Interviewer: How does a nanobody grip a surface that mixes tyrosine rings, charged side chains and an exposed strand backbone?

Designer: That is the problem posed by our target, a DUF3343 domain-containing protein from Eubacteriales. Every structure and binding outcome here comes from computation, not experiment.

Interviewer: The target sequence is: MSECYLSLVSLTYAYKAKESLRRRGISCRIVYTPEHLHTRGCGYSVAVQGDCERAARVLRQDGIKILN

The starting nanobody is: QVQLQESGGGLVQAGGSLRLSCTTSGFTISGYDLSWFRQAPGEEREFVGAIEARDGIADYADSVKGRFTISRDNAKNTFYLQMNSLKTEDTAVYYCAAFDPRSRGLVDEIAYWGQGTQVTVSS

Folding the sequences together gives this model.
């Protein structure tokens, strides 16, 4: 079970991130992350199975800010 | 029991407008993140836009930004999608959804969903 969480500023950006990853063949789910798992409090994250570094790179290429 | 029901769908010519309503019961919408999705035949469900309970600010998918507007009427426990300058690619079944931001788990599995309303945009 290798799953990573990439935290986004809002529900809208969580869905924008999911679409960005889907276009690159990376599936994910959106989860509400409690305050203790999020550096800036509670919020929405995408949960990615596998290569977290690749997923983060894809989001940054599309101009999507990751909070963690 | 929580229920969401969309209404206002139908057939409209390209360039036209429609207003969808999502009537809710079983919860108070002011505390929920409220969103609209759509699904064309053979496609995955696509995010359209959301208005967050935290700040009341709406934002939208790039494909509809500038043409679609989300609003809510807390007194009527109803929220809306105003769709202007409609294009044939906007043809889809539109779903409203609500998510309690204090809930645990996967958003897709714990959100409340409506049954959908068909919007067809003809050229």
């Amino acid at each position: 079970m290798s799953e990573c969480y990439l935290s986004l500023v809002s529900l809208t950006y969580a869905y924008k991130a999911k679409e960005s990853l889907r276009r690159r063949g990376i599936s994910c789910r959106i989860v509400y992350t409690p305050e203790h798992l999020h550096t800036r409090g509670c919020g929405y994250s995408v949960a990615v199975q596998g290569d977290c570094e690749r997923a983060a790179r894809v989001l940054r290429q599309d101009g999507i800010k990751i909070l963690n | 029991q929580v229920q969401l029901q969309e209404s206002g769908g139908g057939l409209v010519q390209a360039g036209g407008s429609l207003r969808l309503s999502c009537t809710t019961s079983g919860f108070t919408i002011s505390g929920y993140d409220l969103s609209w999705f759509r699904q064309a035949p053979g496609e995955e469900r696509e995010f359209v836009g959301a208005i967050e309970a935290r700040d009341g600010i709406a934002d939208y998918a790039d494909s509809v930004k500038g043409r679609f507007t989300i609003s809510r009427d807390n007194a009527k426990n109803t929220f809306y999608l105003q769709m202007n300058s409609l294009k044939t690619e906007d043809t889809a079944v539109y779903y409203c959804a609500a998510f309690d931001p204090r809930s645990r788990g996967l958003v897709d599995e714990i959100a409340y969903w409506g049954q959908g309303t068909q919007v067809t945009v003809s050229s």

Numbering runs sequentially along each chain, without an antibody scheme. The first replacement is D59T in CDR2, where aspartate rests against target T12. What happens?

Designer: It comes out behind the start in the prediction. No reliable pose emerges, so the cause is unclear.

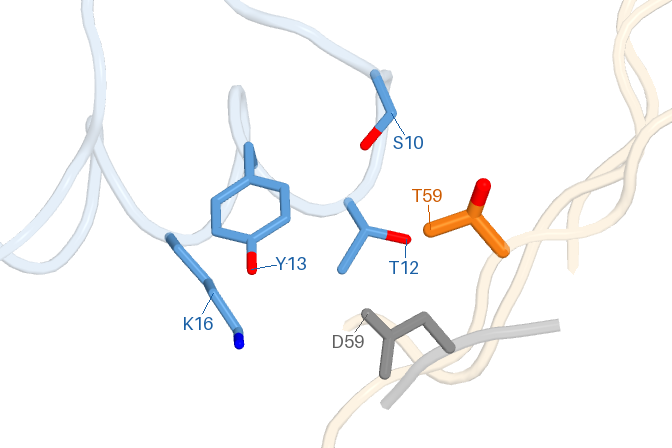
D59T, with the old side chain gray, the new one orange, and target S10, T12, Y13 and K16 blue. Here and below, any dashes link polar atoms that lie close in one sampled model; the description keeps to bonds found in a majority of the models.

Interviewer: What about E52R with F99Y? In CDR2, E52 touches target S10 and hydrogen-bonds to the target's L11 backbone. In CDR3, F99 lies against target Y32 and Y44.

Designer: Predicted binding is greatly reduced. The placement is uncertain, and neither replacement can be singled out.

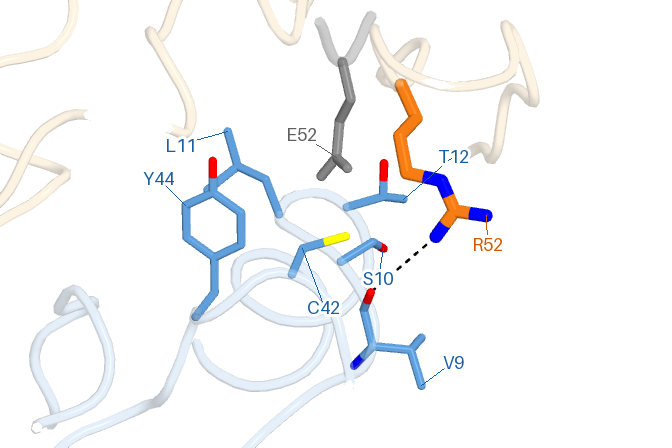
E52R near target S10, L11 and Y44.

Interviewer: And D33L? This CDR1 aspartate touches and hydrogen-bonds to target Y44.

Designer: It is expected to hurt. There is no dependable pose, but leucine's side chain cannot make that bond, a plausible cost.

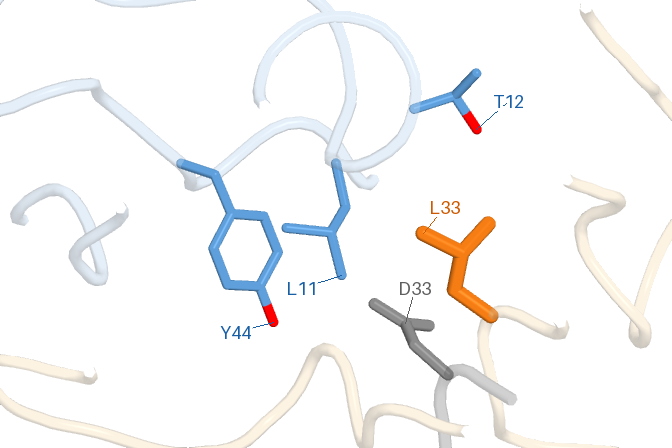
D33L near target L11, T12 and Y44.

Interviewer: R54S changes a CDR2 arginine with no consistent target contact. Does it matter?

Designer: It is predicted to diminish binding. The pose is unresolved, and the contacts offer no explanation.

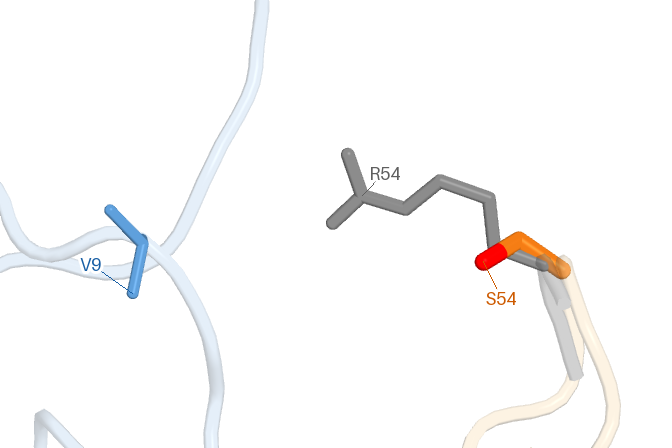
R54S, overlaid on the earlier pose, near target V9.

Interviewer: Suppose E52R comes with F99R, again changing the residues beside target S10 and L11, and Y32 and Y44?

Designer: Predicted binding is essentially unchanged, so the start remains the best design so far. The pose shifts: R52 grazes both target tyrosines, R99 and binder D33 hydrogen-bond to target Y32, and binder E44 forms a salt bridge with target R22. Such gains may offset losses, including D33's bond to target Y44.

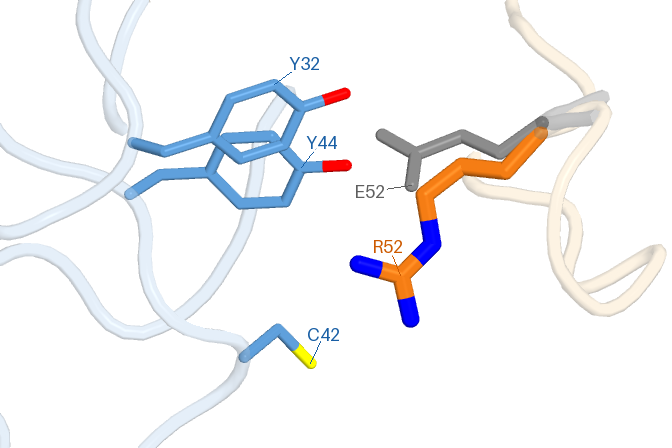
E52R, with the old binder overlaid on the new pose, near target Y32, C42 and Y44.

Interviewer: How does L106P fare, where the CDR3 leucine leans on target R29?

Designer: It comes out ahead in the prediction and is carried forward. Proline keeps that contact, although binder P101 loses its backbone hydrogen bond to target Y32. Proline's restricted backbone may suit the loop, but the contacts don't explain the gain.

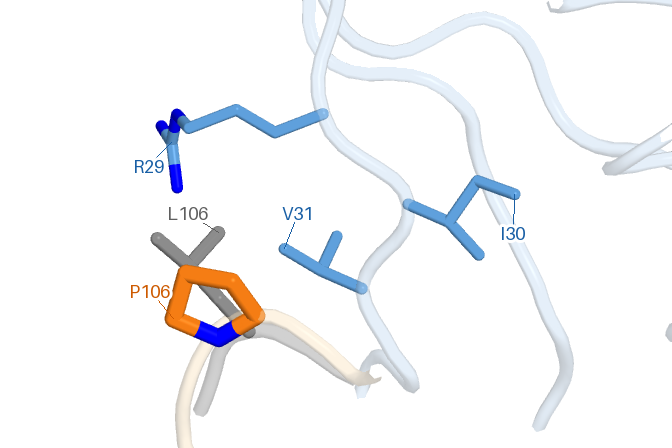
L106P beside target R29, I30 and V31.

Interviewer: The next step pairs E52W with V107S. E52 meets target S10 and L11. V107, in CDR3, pairs backbones with target I30 and nestles against I30, V31 and Y44.

Designer: Predicted binding is sharply reduced, with no trustworthy pose. Tryptophan could crowd the site, or serine could sacrifice hydrophobic packing.

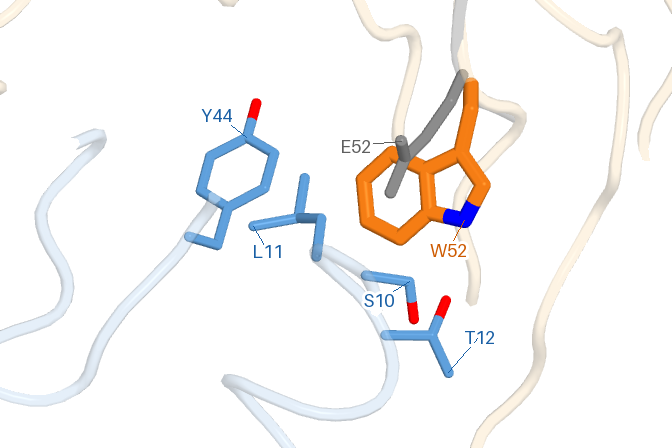
E52W, overlaid on the earlier pose, near target S10, L11 and T12.

Interviewer: What if P106F replaces the new proline against target R29?

Designer: It comes out about level in the prediction, so proline stays. Phenylalanine reaches target R29 and V31, and binder G105 pairs backbones with target Y32. Binder D108 and E109 form salt bridges with target R29, but D108 gives up target Y15 and K18, perhaps an even trade.

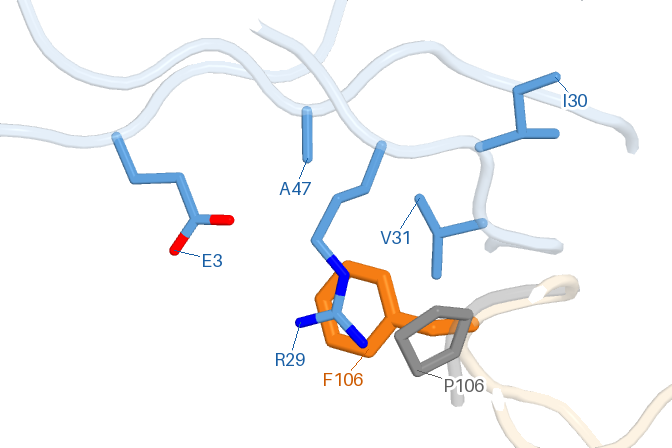
P106F beside target R29, I30 and V31.

Interviewer: And F99W with D108R? F99 now only brushes target Y44, while D108 has a hydrogen bond to target Y15 and a salt bridge to target K18.

Designer: The pair is expected to hurt. W99 touches target L11 and hydrogen-bonds to target Y44, but R108 merely skims Y15. Losing the acid's two interactions may outweigh what tryptophan adds.

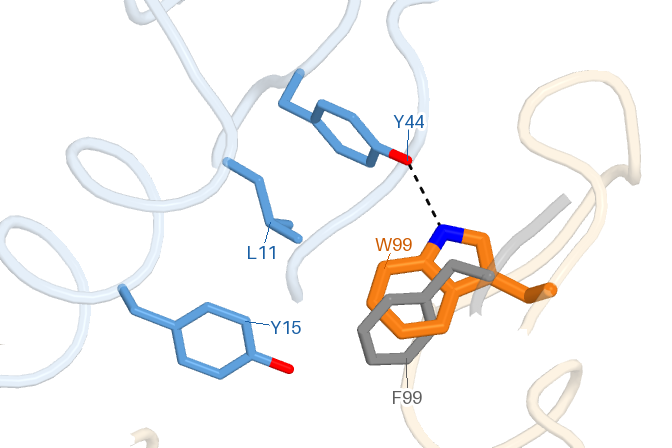
F99W among target L11, Y15 and Y44.

Interviewer: What about A50L with E52H? In CDR2, A50 lightly contacts target L11 and T12, beside E52 at target S10 and L11.

Designer: That comes out far behind in the prediction, without a settled pose. There may be too little room beside the target helix, though neither replacement is isolated.

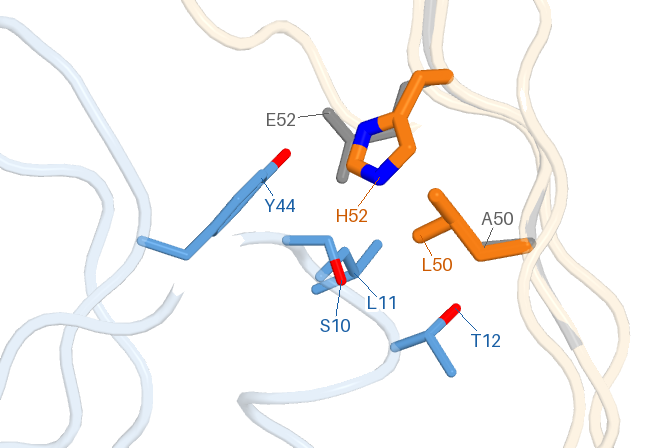
A50L and E52H, overlaid on the earlier pose, near target S10, L11 and T12.

Interviewer: Then comes D33E with G105A. D33 hydrogen-bonds to target Y44, and G105 grazes target I30, V31 and Y32.

Designer: Together they are predicted to diminish binding greatly, and no clear pose results. A longer acid might misplace the bond, or the loop might need glycine's backbone freedom.

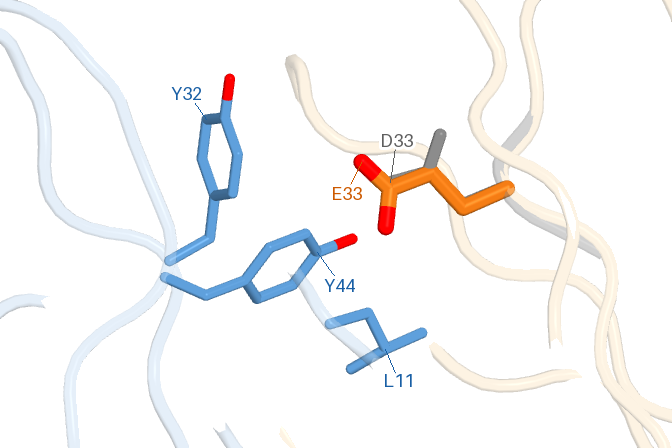
D33E, overlaid on the earlier pose, near target L11, Y32 and Y44.

Interviewer: How about F99L alone, given the ring's faint contact with target Y44?

Designer: Predicted binding is reduced. Leucine actually sits more fully against Y44, so the contacts don't account for it.

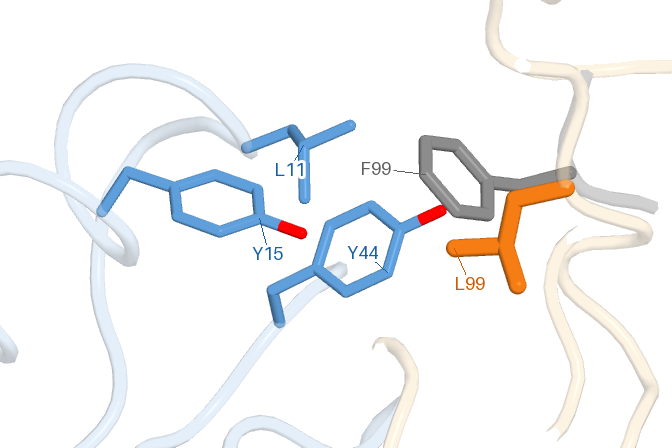
F99L among target L11, Y15 and Y44.

Interviewer: And R54Y? In the best design so far, R54 hydrogen-bonds to the backbone of target C42.

Designer: It is expected to hurt badly. Tyrosine finds no lasting contact. Serine also fell behind before that bond appeared, so arginine's charge or reach may matter beyond one interaction.

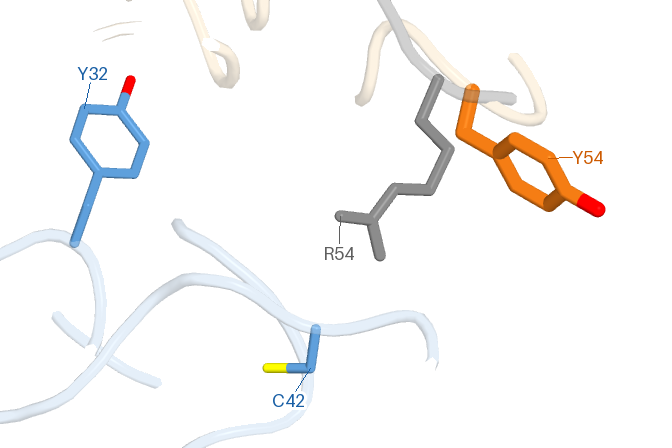
R54Y near target Y32 and C42.

Interviewer: What follows from S103A with I110N in CDR3? S103 just brushes target Y32, and I110 has no regular target partner.

Designer: Predicted binding is improved, and both replacements are kept. A103 rests on target Y32, N110 grazes it, and the backbones of binder D100 and G105 hydrogen-bond to it. Binder R104 gains a salt bridge to target E35. These gains probably outweigh binder P101 loosening from Y32 and D108 losing target K18, but neither replacement earns the credit alone.

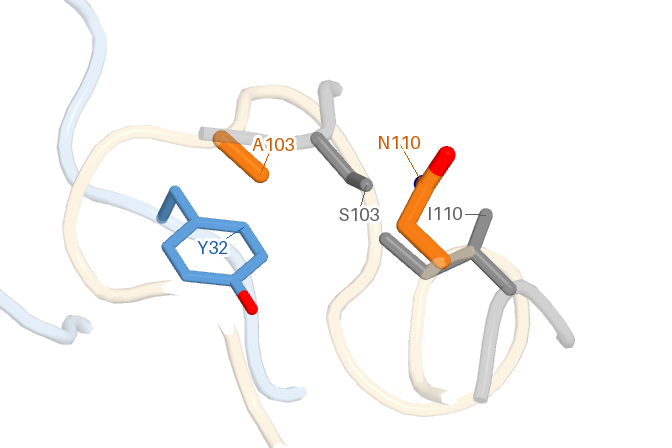
S103A and I110N around target Y32.

Interviewer: What about D59L with V107M? D59 touches target T12, while V107 pairs backbones with target I30 and contacts I30, V31, Y32 and Y44.

Designer: The pair comes out far behind in the prediction. L59 adds target Y13 and M107 keeps valine's neighbours, but the backbone bonds from binder 107 and 105 disappear. Disrupted strand pairing is a likely contributor.

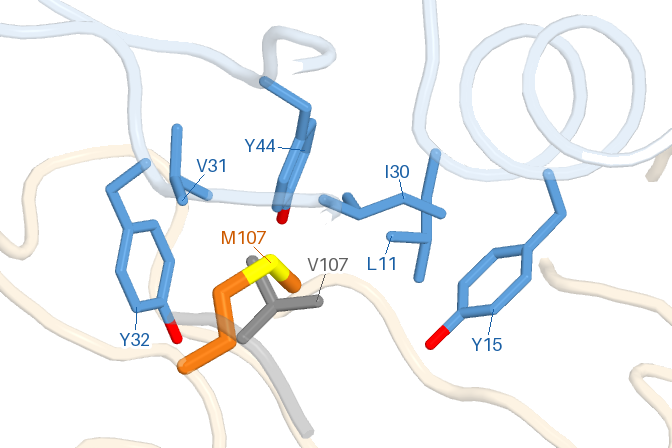
V107M among target I30, V31, Y32 and Y44.

Interviewer: And V107W alone, replacing that same valine on the target strand?

Designer: It is predicted to diminish binding. Tryptophan additionally reaches target L11 and Y15, and binder F99 and P101 gain contacts. Yet the backbone bond to target I30 goes, as do both to Y32, suggesting that bulk displaces the loop.

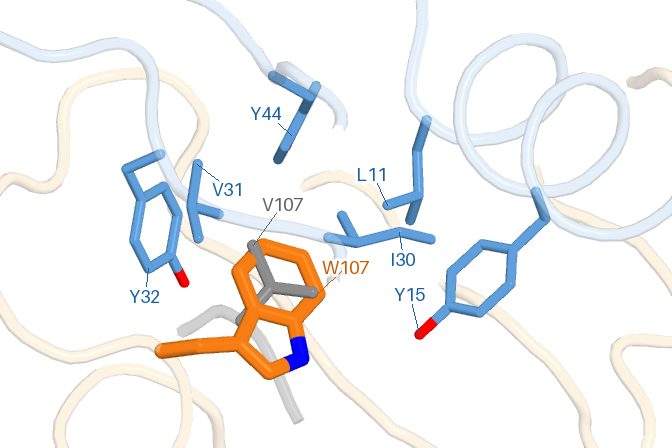
V107W among target L11, Y15, I30 and Y32.

Interviewer: How does P101V with D108E fare? P101 skims target Y32, C42, G43 and Y44, and D108 hydrogen-bonds to target Y15.

Designer: This step is predicted to boost binding, and both replacements stay. V101 only grazes target Y32, while E108 keeps the hydrogen bond and also lies against Y15. Glutamate's extra carbon may improve the fit, though valine could contribute too.

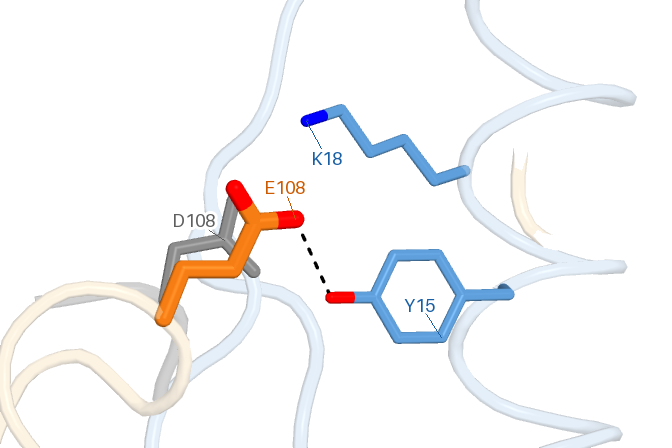
D108E beside target Y15 and K18.

Interviewer: Which design is best overall?

Designer: The one carrying P101V, S103A, L106P, D108E and I110N. It comes out far ahead of the start in the prediction, with a confidently modelled interface.

Its sequence is: QVQLQESGGGLVQAGGSLRLSCTTSGFTISGYDLSWFRQAPGEEREFVGAIEARDGIADYADSVKGRFTISRDNAKNTFYLQMNSLKTEDTAVYYCAAFDVRARGPVEENAYWGQGTQVTVSS

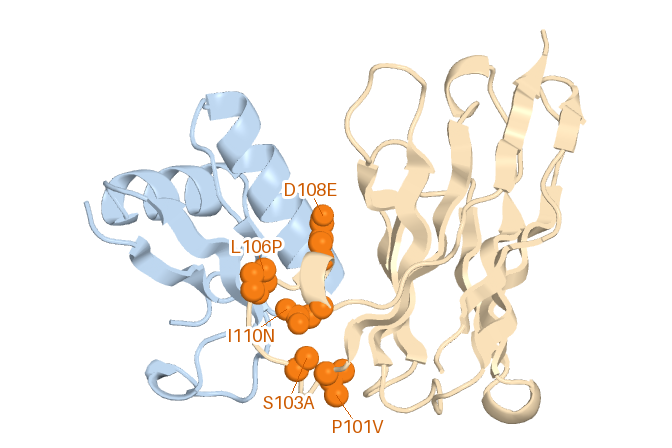
The final complex, with the target pale blue, the binder pale orange, and side chains differing from the start as orange spheres.

Interviewer: So what does this target want from a binder?

Designer: The predictions favor a CDR3 whose backbone pairs with the target strand, G105 with target Y32 and a compact, hydrophobic V107 with target I30. Proline or phenylalanine suits 106. Nearby, the preferred design places small A103 on target Y32, positive R104 by target E35, and acidic E108 against target Y15.

On the target helix, binder aromatics F37, F47 and F99 cover L11, T12 and Y15, while binder D59 meets target T12 and binder D62 pairs with target K16. The predictions also favor keeping D33 bonded to target Y44, E52 beside target S10, and arginine at 54.

They argue against bulk at 107 and, less directly, against enlarging 50, 52 or 105, which change only in pairs. Extra side-chain contacts appear a poor exchange for backbone hydrogen bonds to this strand.